Scientist: The target is a Fic family protein from Eubacteriales, possibly a single domain: MTSEDVHARMTTLLDEYNAADKHDLHGLAKFHADYETIHPFQDGNGRTGRLILFKECLKNDIIPFVVNDSRKAEYYHALNTAQTKQDYSLLERFFR

The starting minibinder has two helices: SLRALGERVDRLFDRFFDIAGRVLRKMRSGRRPSRREIDRVIRAADRTLRALARYYRRAAELAQ

Where does it sit?

Colleague: It covers a helical stretch of the target from Arg47 to Lys59, including hydrophobic Leu51, Phe54 and Leu58, and the adjoining loop around Ile63 and Pro64. All structures and outcomes here are computed predictions, untested by experiment.

Scientist: What happens on changing the binder's valine 23 to leucine and aspartate 39 to asparagine?

Colleague: Predicted binding is stronger, making this variant the incumbent, the design that further changes build on. Leu23 reaches the target's Leu58, which valine does not, and binder Ile38 and Ile42 join it. Position 39 makes no lasting contact either way, so covering Leu58 is the likelier cause.

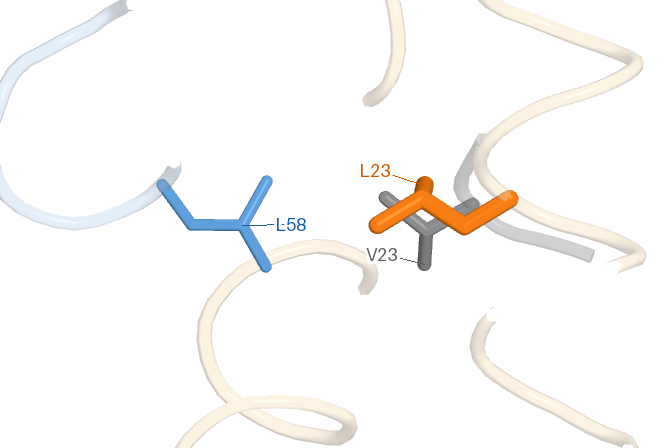
Valine 23 to leucine beside target Leu58, with the old side chain gray, the new orange and the target blue. Throughout, dashed lines are the polar contacts of just the one model drawn; a bond that most other predictions lack is treated as absent in the text.

Scientist: And phenylalanine 17 to valine, valine 41 to leucine and aspartate 46 to proline?

Colleague: Predicted binding is much weaker, with no reliable placement of the binder. Proline cannot keep Asp46's salt bridge to target Lys55 and may distort the helix, while valine offers target Arg47 and Leu51 less surface than Phe17.

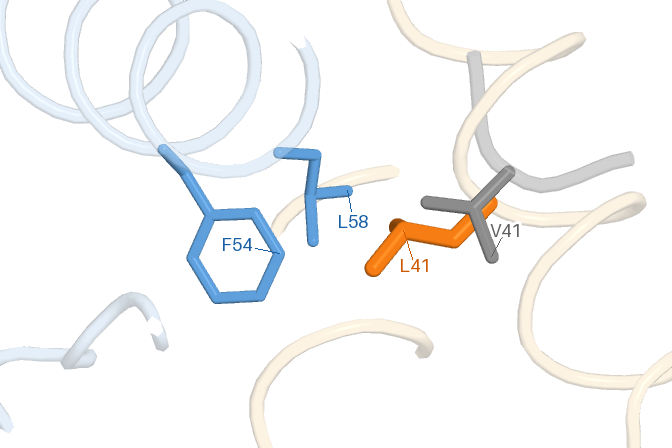
Valine 41 to leucine near target Phe54 and Leu58.

Scientist: What about arginine 28 to tyrosine, aspartate 46 to phenylalanine and tyrosine 56 to phenylalanine?

Colleague: These are predicted to weaken binding. Tyr28 meets target Ile63 and Phe56 still touches target Phe41, but Phe46 merely rests against target Lys55. Losing that charge pair may contribute.

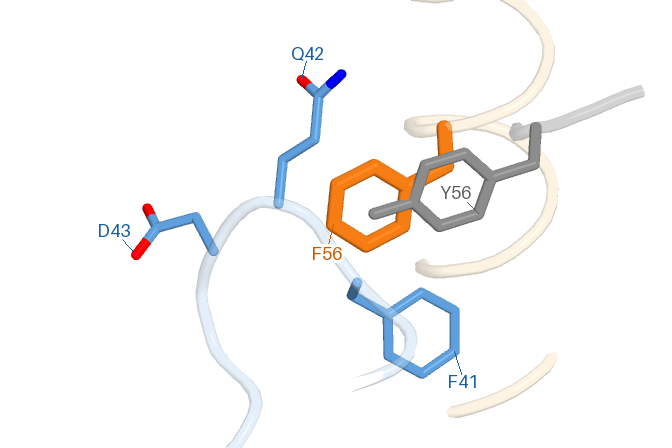
Tyrosine 56 to phenylalanine near target Phe41, Gln42 and Asp43.

Scientist: Alanine 20 to tryptophan and methionine 27 to tryptophan?

Colleague: The pair is predicted to weaken binding greatly, and no dependable complex emerges. Ala20 faces target Phe54, and Met27 lies against target Leu58, Ile63 and Pro64, so two bulky rings may not fit.

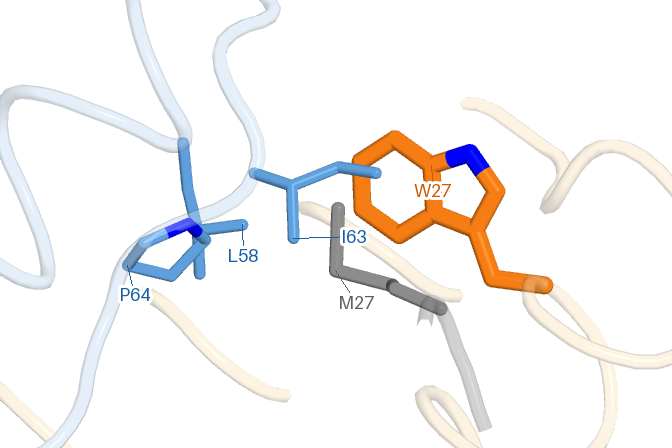
Methionine 27 to tryptophan near target Leu58, Ile63 and Pro64.

Scientist: Methionine 27 to tyrosine, with isoleucine 42 to lysine?

Colleague: Predicted binding is about the same, so the incumbent stays. Tyr27 keeps the target loop but loses Leu58, while Lys42 trades target Lys55 for Lys59 and still touches Leu58, presumably through its hydrocarbon stem.

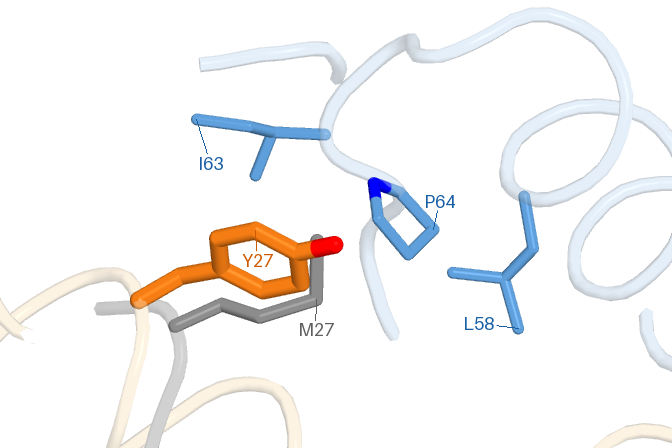
Methionine 27 to tyrosine near target Leu58, Ile63 and Pro64.

Scientist: Suppose methionine 27 to tyrosine comes with alanine 20 to glycine and valine 41 to glutamine?

Colleague: That is predicted to strengthen binding, and all three carry forward. Gln41 retains valine's contacts with target Phe54 and Leu58, Gly20 only grazes Phe54, and Tyr27 keeps just target Ile63. These contacts do not explain the gain.

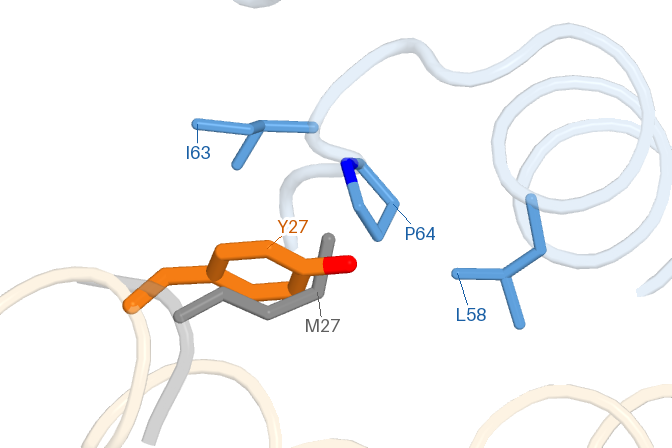
Methionine 27 to tyrosine beside target Leu58, Ile63 and Pro64.

Scientist: Leucine 24 to alanine, tyrosine 27 to methionine and glutamine 41 to valine?

Colleague: Predicted binding is essentially unchanged, and the incumbent holds. Ala24 gives up target Phe65 and Val66, while Met27 regains target Leu58 and Pro64, perhaps balancing the loss.

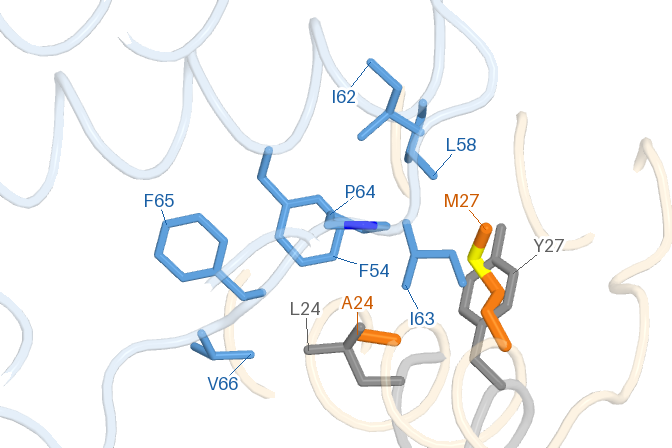
Leucine 24 to alanine and tyrosine 27 to methionine near target Phe54, Leu58 and Pro64.

Scientist: How about phenylalanine 13 to leucine, isoleucine 38 to valine and alanine 45 to isoleucine?

Colleague: Predicted binding is far weaker. Phe13 spans target Arg47, Thr48 and Leu51, whereas leucine reaches only Arg47. Val38 settles against target Leu58 and Ile45 adds target Phe54, apparently without compensating.

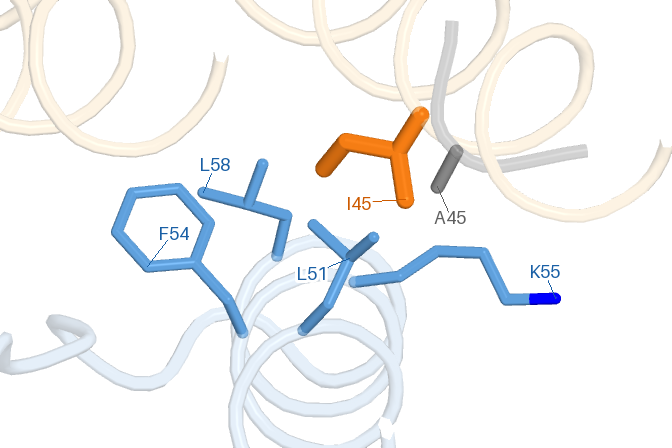
Alanine 45 to isoleucine near target Leu51, Phe54 and Lys55.

Scientist: Phenylalanine 13 to tyrosine, isoleucine 42 to alanine and leucine 49 to tyrosine?

Colleague: Much weaker binding is predicted, with the binder's position uncertain. Alanine probably sacrifices Ile42's packing against target Lys55, Leu58 and Lys59, and both tyrosines may bring hydroxyls into the nonpolar surroundings of target Leu51.

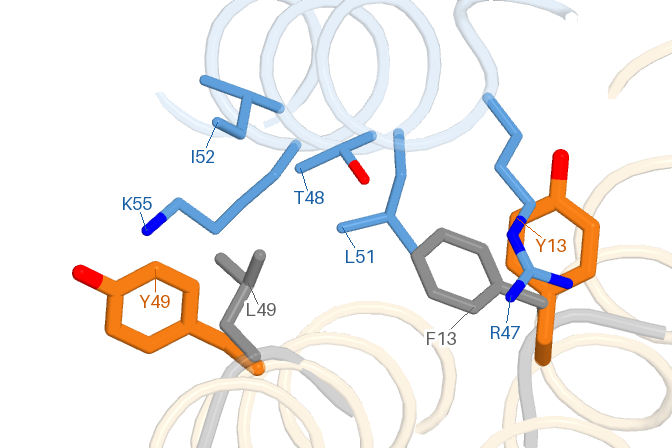
Phenylalanine 13 to tyrosine and leucine 49 to tyrosine, overlaid on the incumbent's pose near target Leu51 and Ile52.

Scientist: Phenylalanine 17 to isoleucine, leucine 24 to methionine and aspartate 46 to serine?

Colleague: These are predicted to weaken binding sharply. Ile17 loses the ring's contacts with target Arg50 and Leu51, Met24 drops target Phe65 and Val66, and Ser46 forfeits the salt bridge to target Lys55. Any of these could matter.

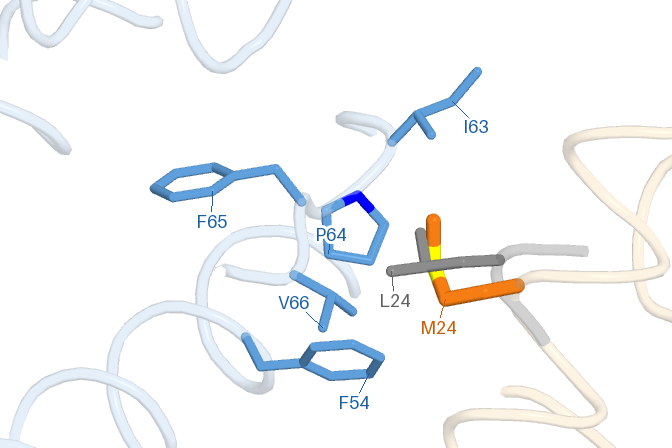
Leucine 24 to methionine near target Phe54, Pro64 and Val66.

Scientist: What of phenylalanine 13 to histidine, phenylalanine 16 to alanine and alanine 45 to valine?

Colleague: Predicted binding is much weaker, without a trustworthy arrangement. All three original residues touch target Leu51, so a more polar ring, a missing ring and a branched side chain plausibly disrupt its enclosure.

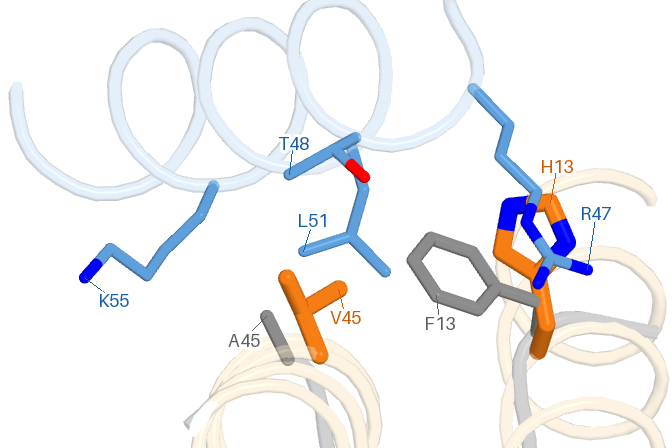
Phenylalanine 13 to histidine and alanine 45 to valine, overlaid on the incumbent's pose near target Arg47, Leu51 and Lys55.

Scientist: Phenylalanine 13 to tyrosine, phenylalanine 16 to leucine and leucine 52 to tryptophan?

Colleague: Far weaker binding is predicted. Tyr13 keeps only target Arg47, Leu16 loses target Phe54, and Trp52 shifts from target Thr48 to Gly44 and Arg47. Binder Phe17 also leaves target Arg50 and Leu51, suggesting the whole aromatic cluster is displaced.

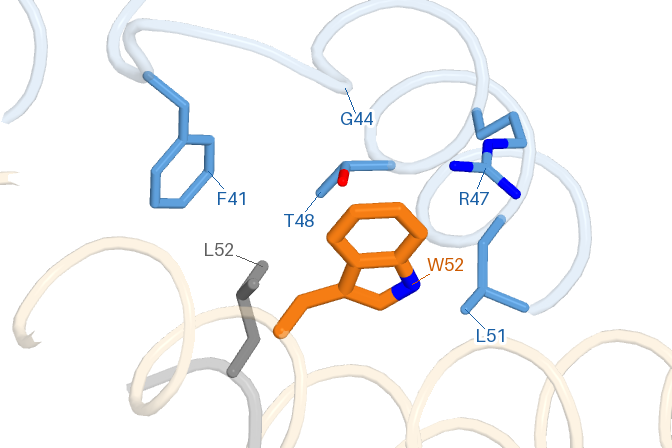
Leucine 52 to tryptophan near target Gly44, Arg47 and Thr48.

Scientist: Phenylalanine 16 to tyrosine, leucine 24 to glycine and leucine 49 to tryptophan?

Colleague: This variant is predicted to weaken binding greatly, leaving no convincing placement. Glycine removes a side chain that touches target Phe54 and the loop, and tryptophan may crowd target Leu51 and Ile52, where Leu49 fits.

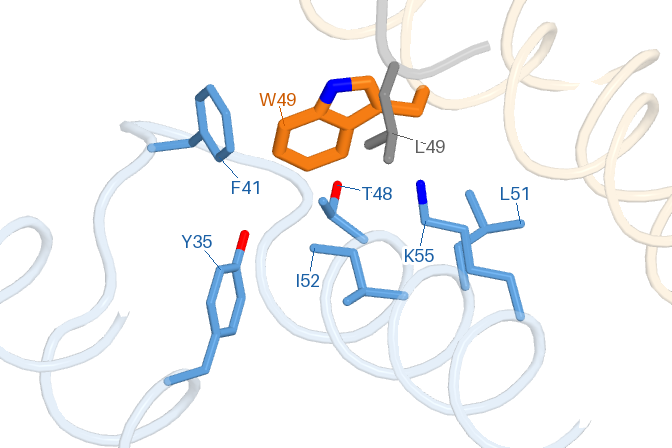
Leucine 49 to tryptophan near target Leu51 and Ile52.

Scientist: Leucine 24 to alanine, tyrosine 27 to methionine and tyrosine 56 to lysine?

Colleague: Predicted binding is stronger, giving a new incumbent. Ala24 keeps only target Pro64, Met27 spans target Leu58, Ile63 and Pro64, and Lys56 leaves target Phe41. Binder Phe17, Leu23 and Arg28 gain target Val66, Leu58 and Ile63, respectively. The earlier variant with Ala24 and Met27 merely ties, so Lys56, keeping Gln41, or both may make the difference.

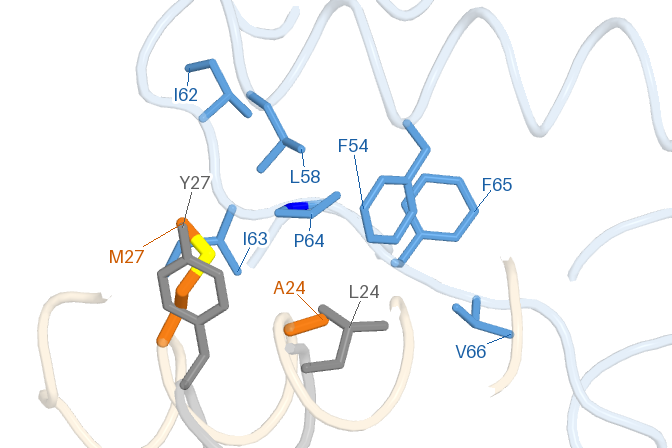
Leucine 24 to alanine and tyrosine 27 to methionine beside target Leu58, Ile63 and Pro64.

Scientist: Alanine 45 to methionine and leucine 52 to proline?

Colleague: Together they are predicted to weaken binding severely. Met45 adds target Phe54, while Pro52 exchanges target Thr48 for Phe41. Proline may bend the helix, or methionine may overfill alanine's space.

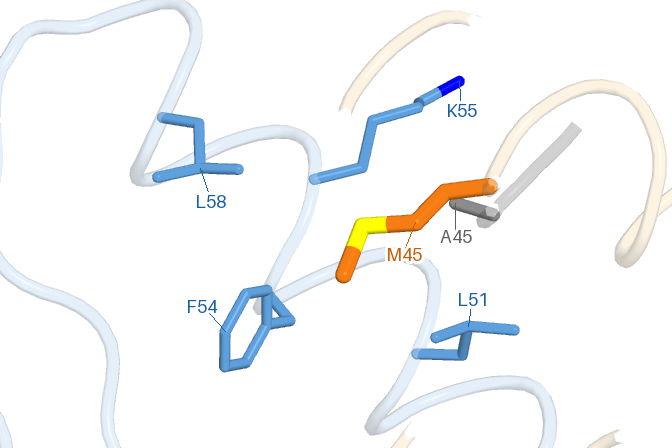
Alanine 45 to methionine near target Leu51, Phe54 and Lys55.

Scientist: Methionine 27 to leucine, alanine 45 to aspartate and leucine 52 to aspartate?

Colleague: Predicted binding is far weaker, and the binder finds no clear seat. Ala45 and Leu52 lie against target Leu51 and Thr48, respectively, where burying carboxylates is probably costly.

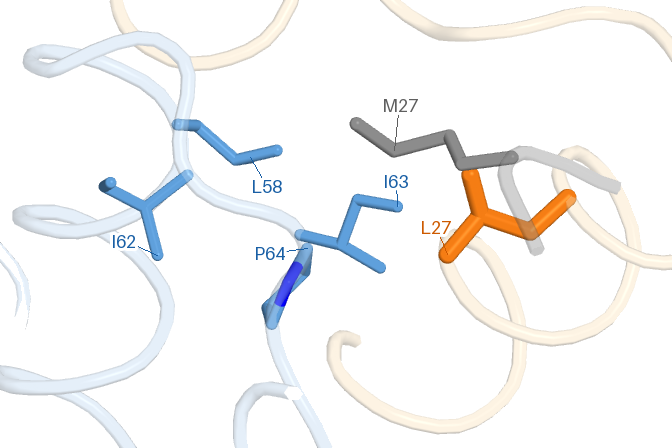
Methionine 27 to leucine, overlaid on the incumbent's pose near target Leu58, Ile63 and Pro64.

Scientist: Methionine 27 to alanine, arginine 28 to alanine and isoleucine 42 to valine?

Colleague: Weaker binding is predicted. Ala27 retains only target Ile63, and Ala28 loses arginine's hydrogen bonds to the target backbone at Pro64 and Phe94. Val42 keeps isoleucine's partners, so the alanines seem likelier causes.

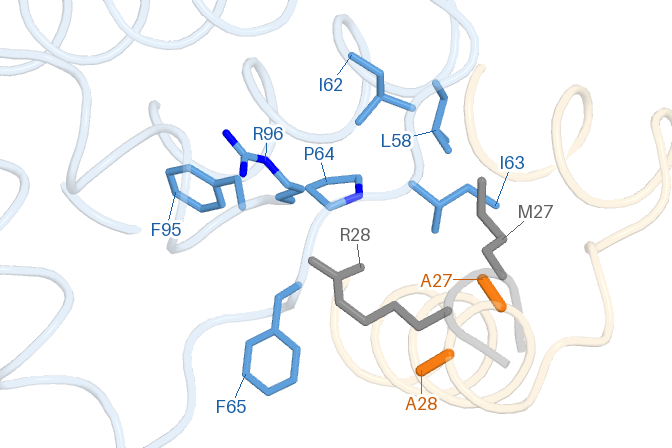
Arginine 28 to alanine and methionine 27 to alanine near target Leu58, Ile63 and Pro64.

Scientist: Phenylalanine 16 to lysine, phenylalanine 17 to methionine and aspartate 46 to glutamate?

Colleague: Predicted binding is much weaker. Lys16 loses target Leu51, and Met17 loses target Arg50 and Val66. Glu46 touches target Lys55 without a salt bridge, suggesting that this pairing depends on geometry as well as charge.

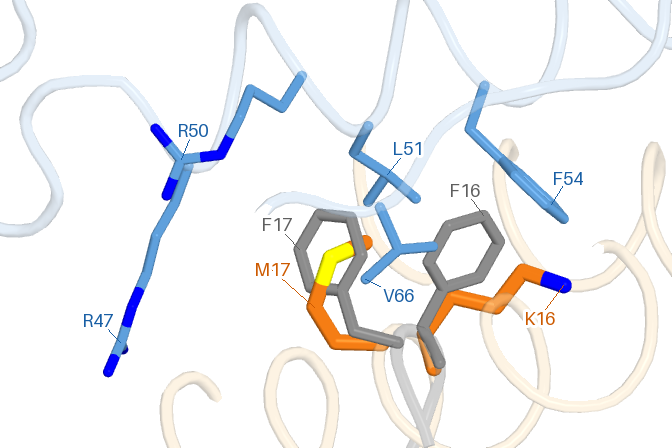
Phenylalanine 17 to methionine and phenylalanine 16 to lysine near target Arg50, Leu51 and Phe54.

Scientist: Which design is best overall?

Colleague: The incumbent carrying Gly20, Leu23, Ala24, Asn39, Gln41 and Lys56, whose predicted binding is much stronger than the starting design's, with a confidently modelled interface: SLRALGERVDRLFDRFFDIGGRLARKMRSGRRPSRREINRQIRAADRTLRALARYKRRAAELAQ

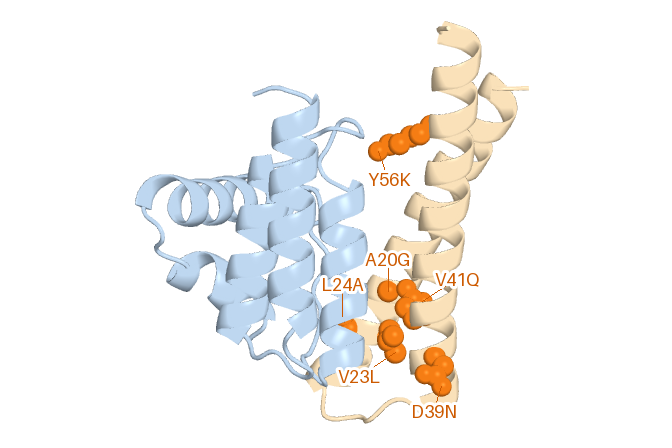
The final complex, with the target pale blue, the binder pale orange and side chains differing from the start as orange spheres.

Scientist: What does this target want from a binder?

Colleague: The predictions favor close hydrophobic cover of its helix. Binder Phe13, Phe16 and Phe17 surround target Leu51, alongside small Ala45 and aliphatic Leu49, with Leu52 on target Thr48. Binder Leu23, Met27, Ile38, Gln41 and Ile42 cover target Leu58. At the edges, binder Asp10 and Asp46 pair with target Arg47 and Lys55, and Arg28 hydrogen bonds to the target backbone.

There is some latitude: the binder accommodates leucine or alanine at 24, methionine or tyrosine at 27, and valine or glutamine at 41. The predictions disfavor replacing the three phenylalanines or Asp46, enlarging Ala45, trimming Met27 and Arg28 together, and putting prolines, tryptophans or buried charges on the contact face. Because the changes come in groups, each single-position preference remains an inference.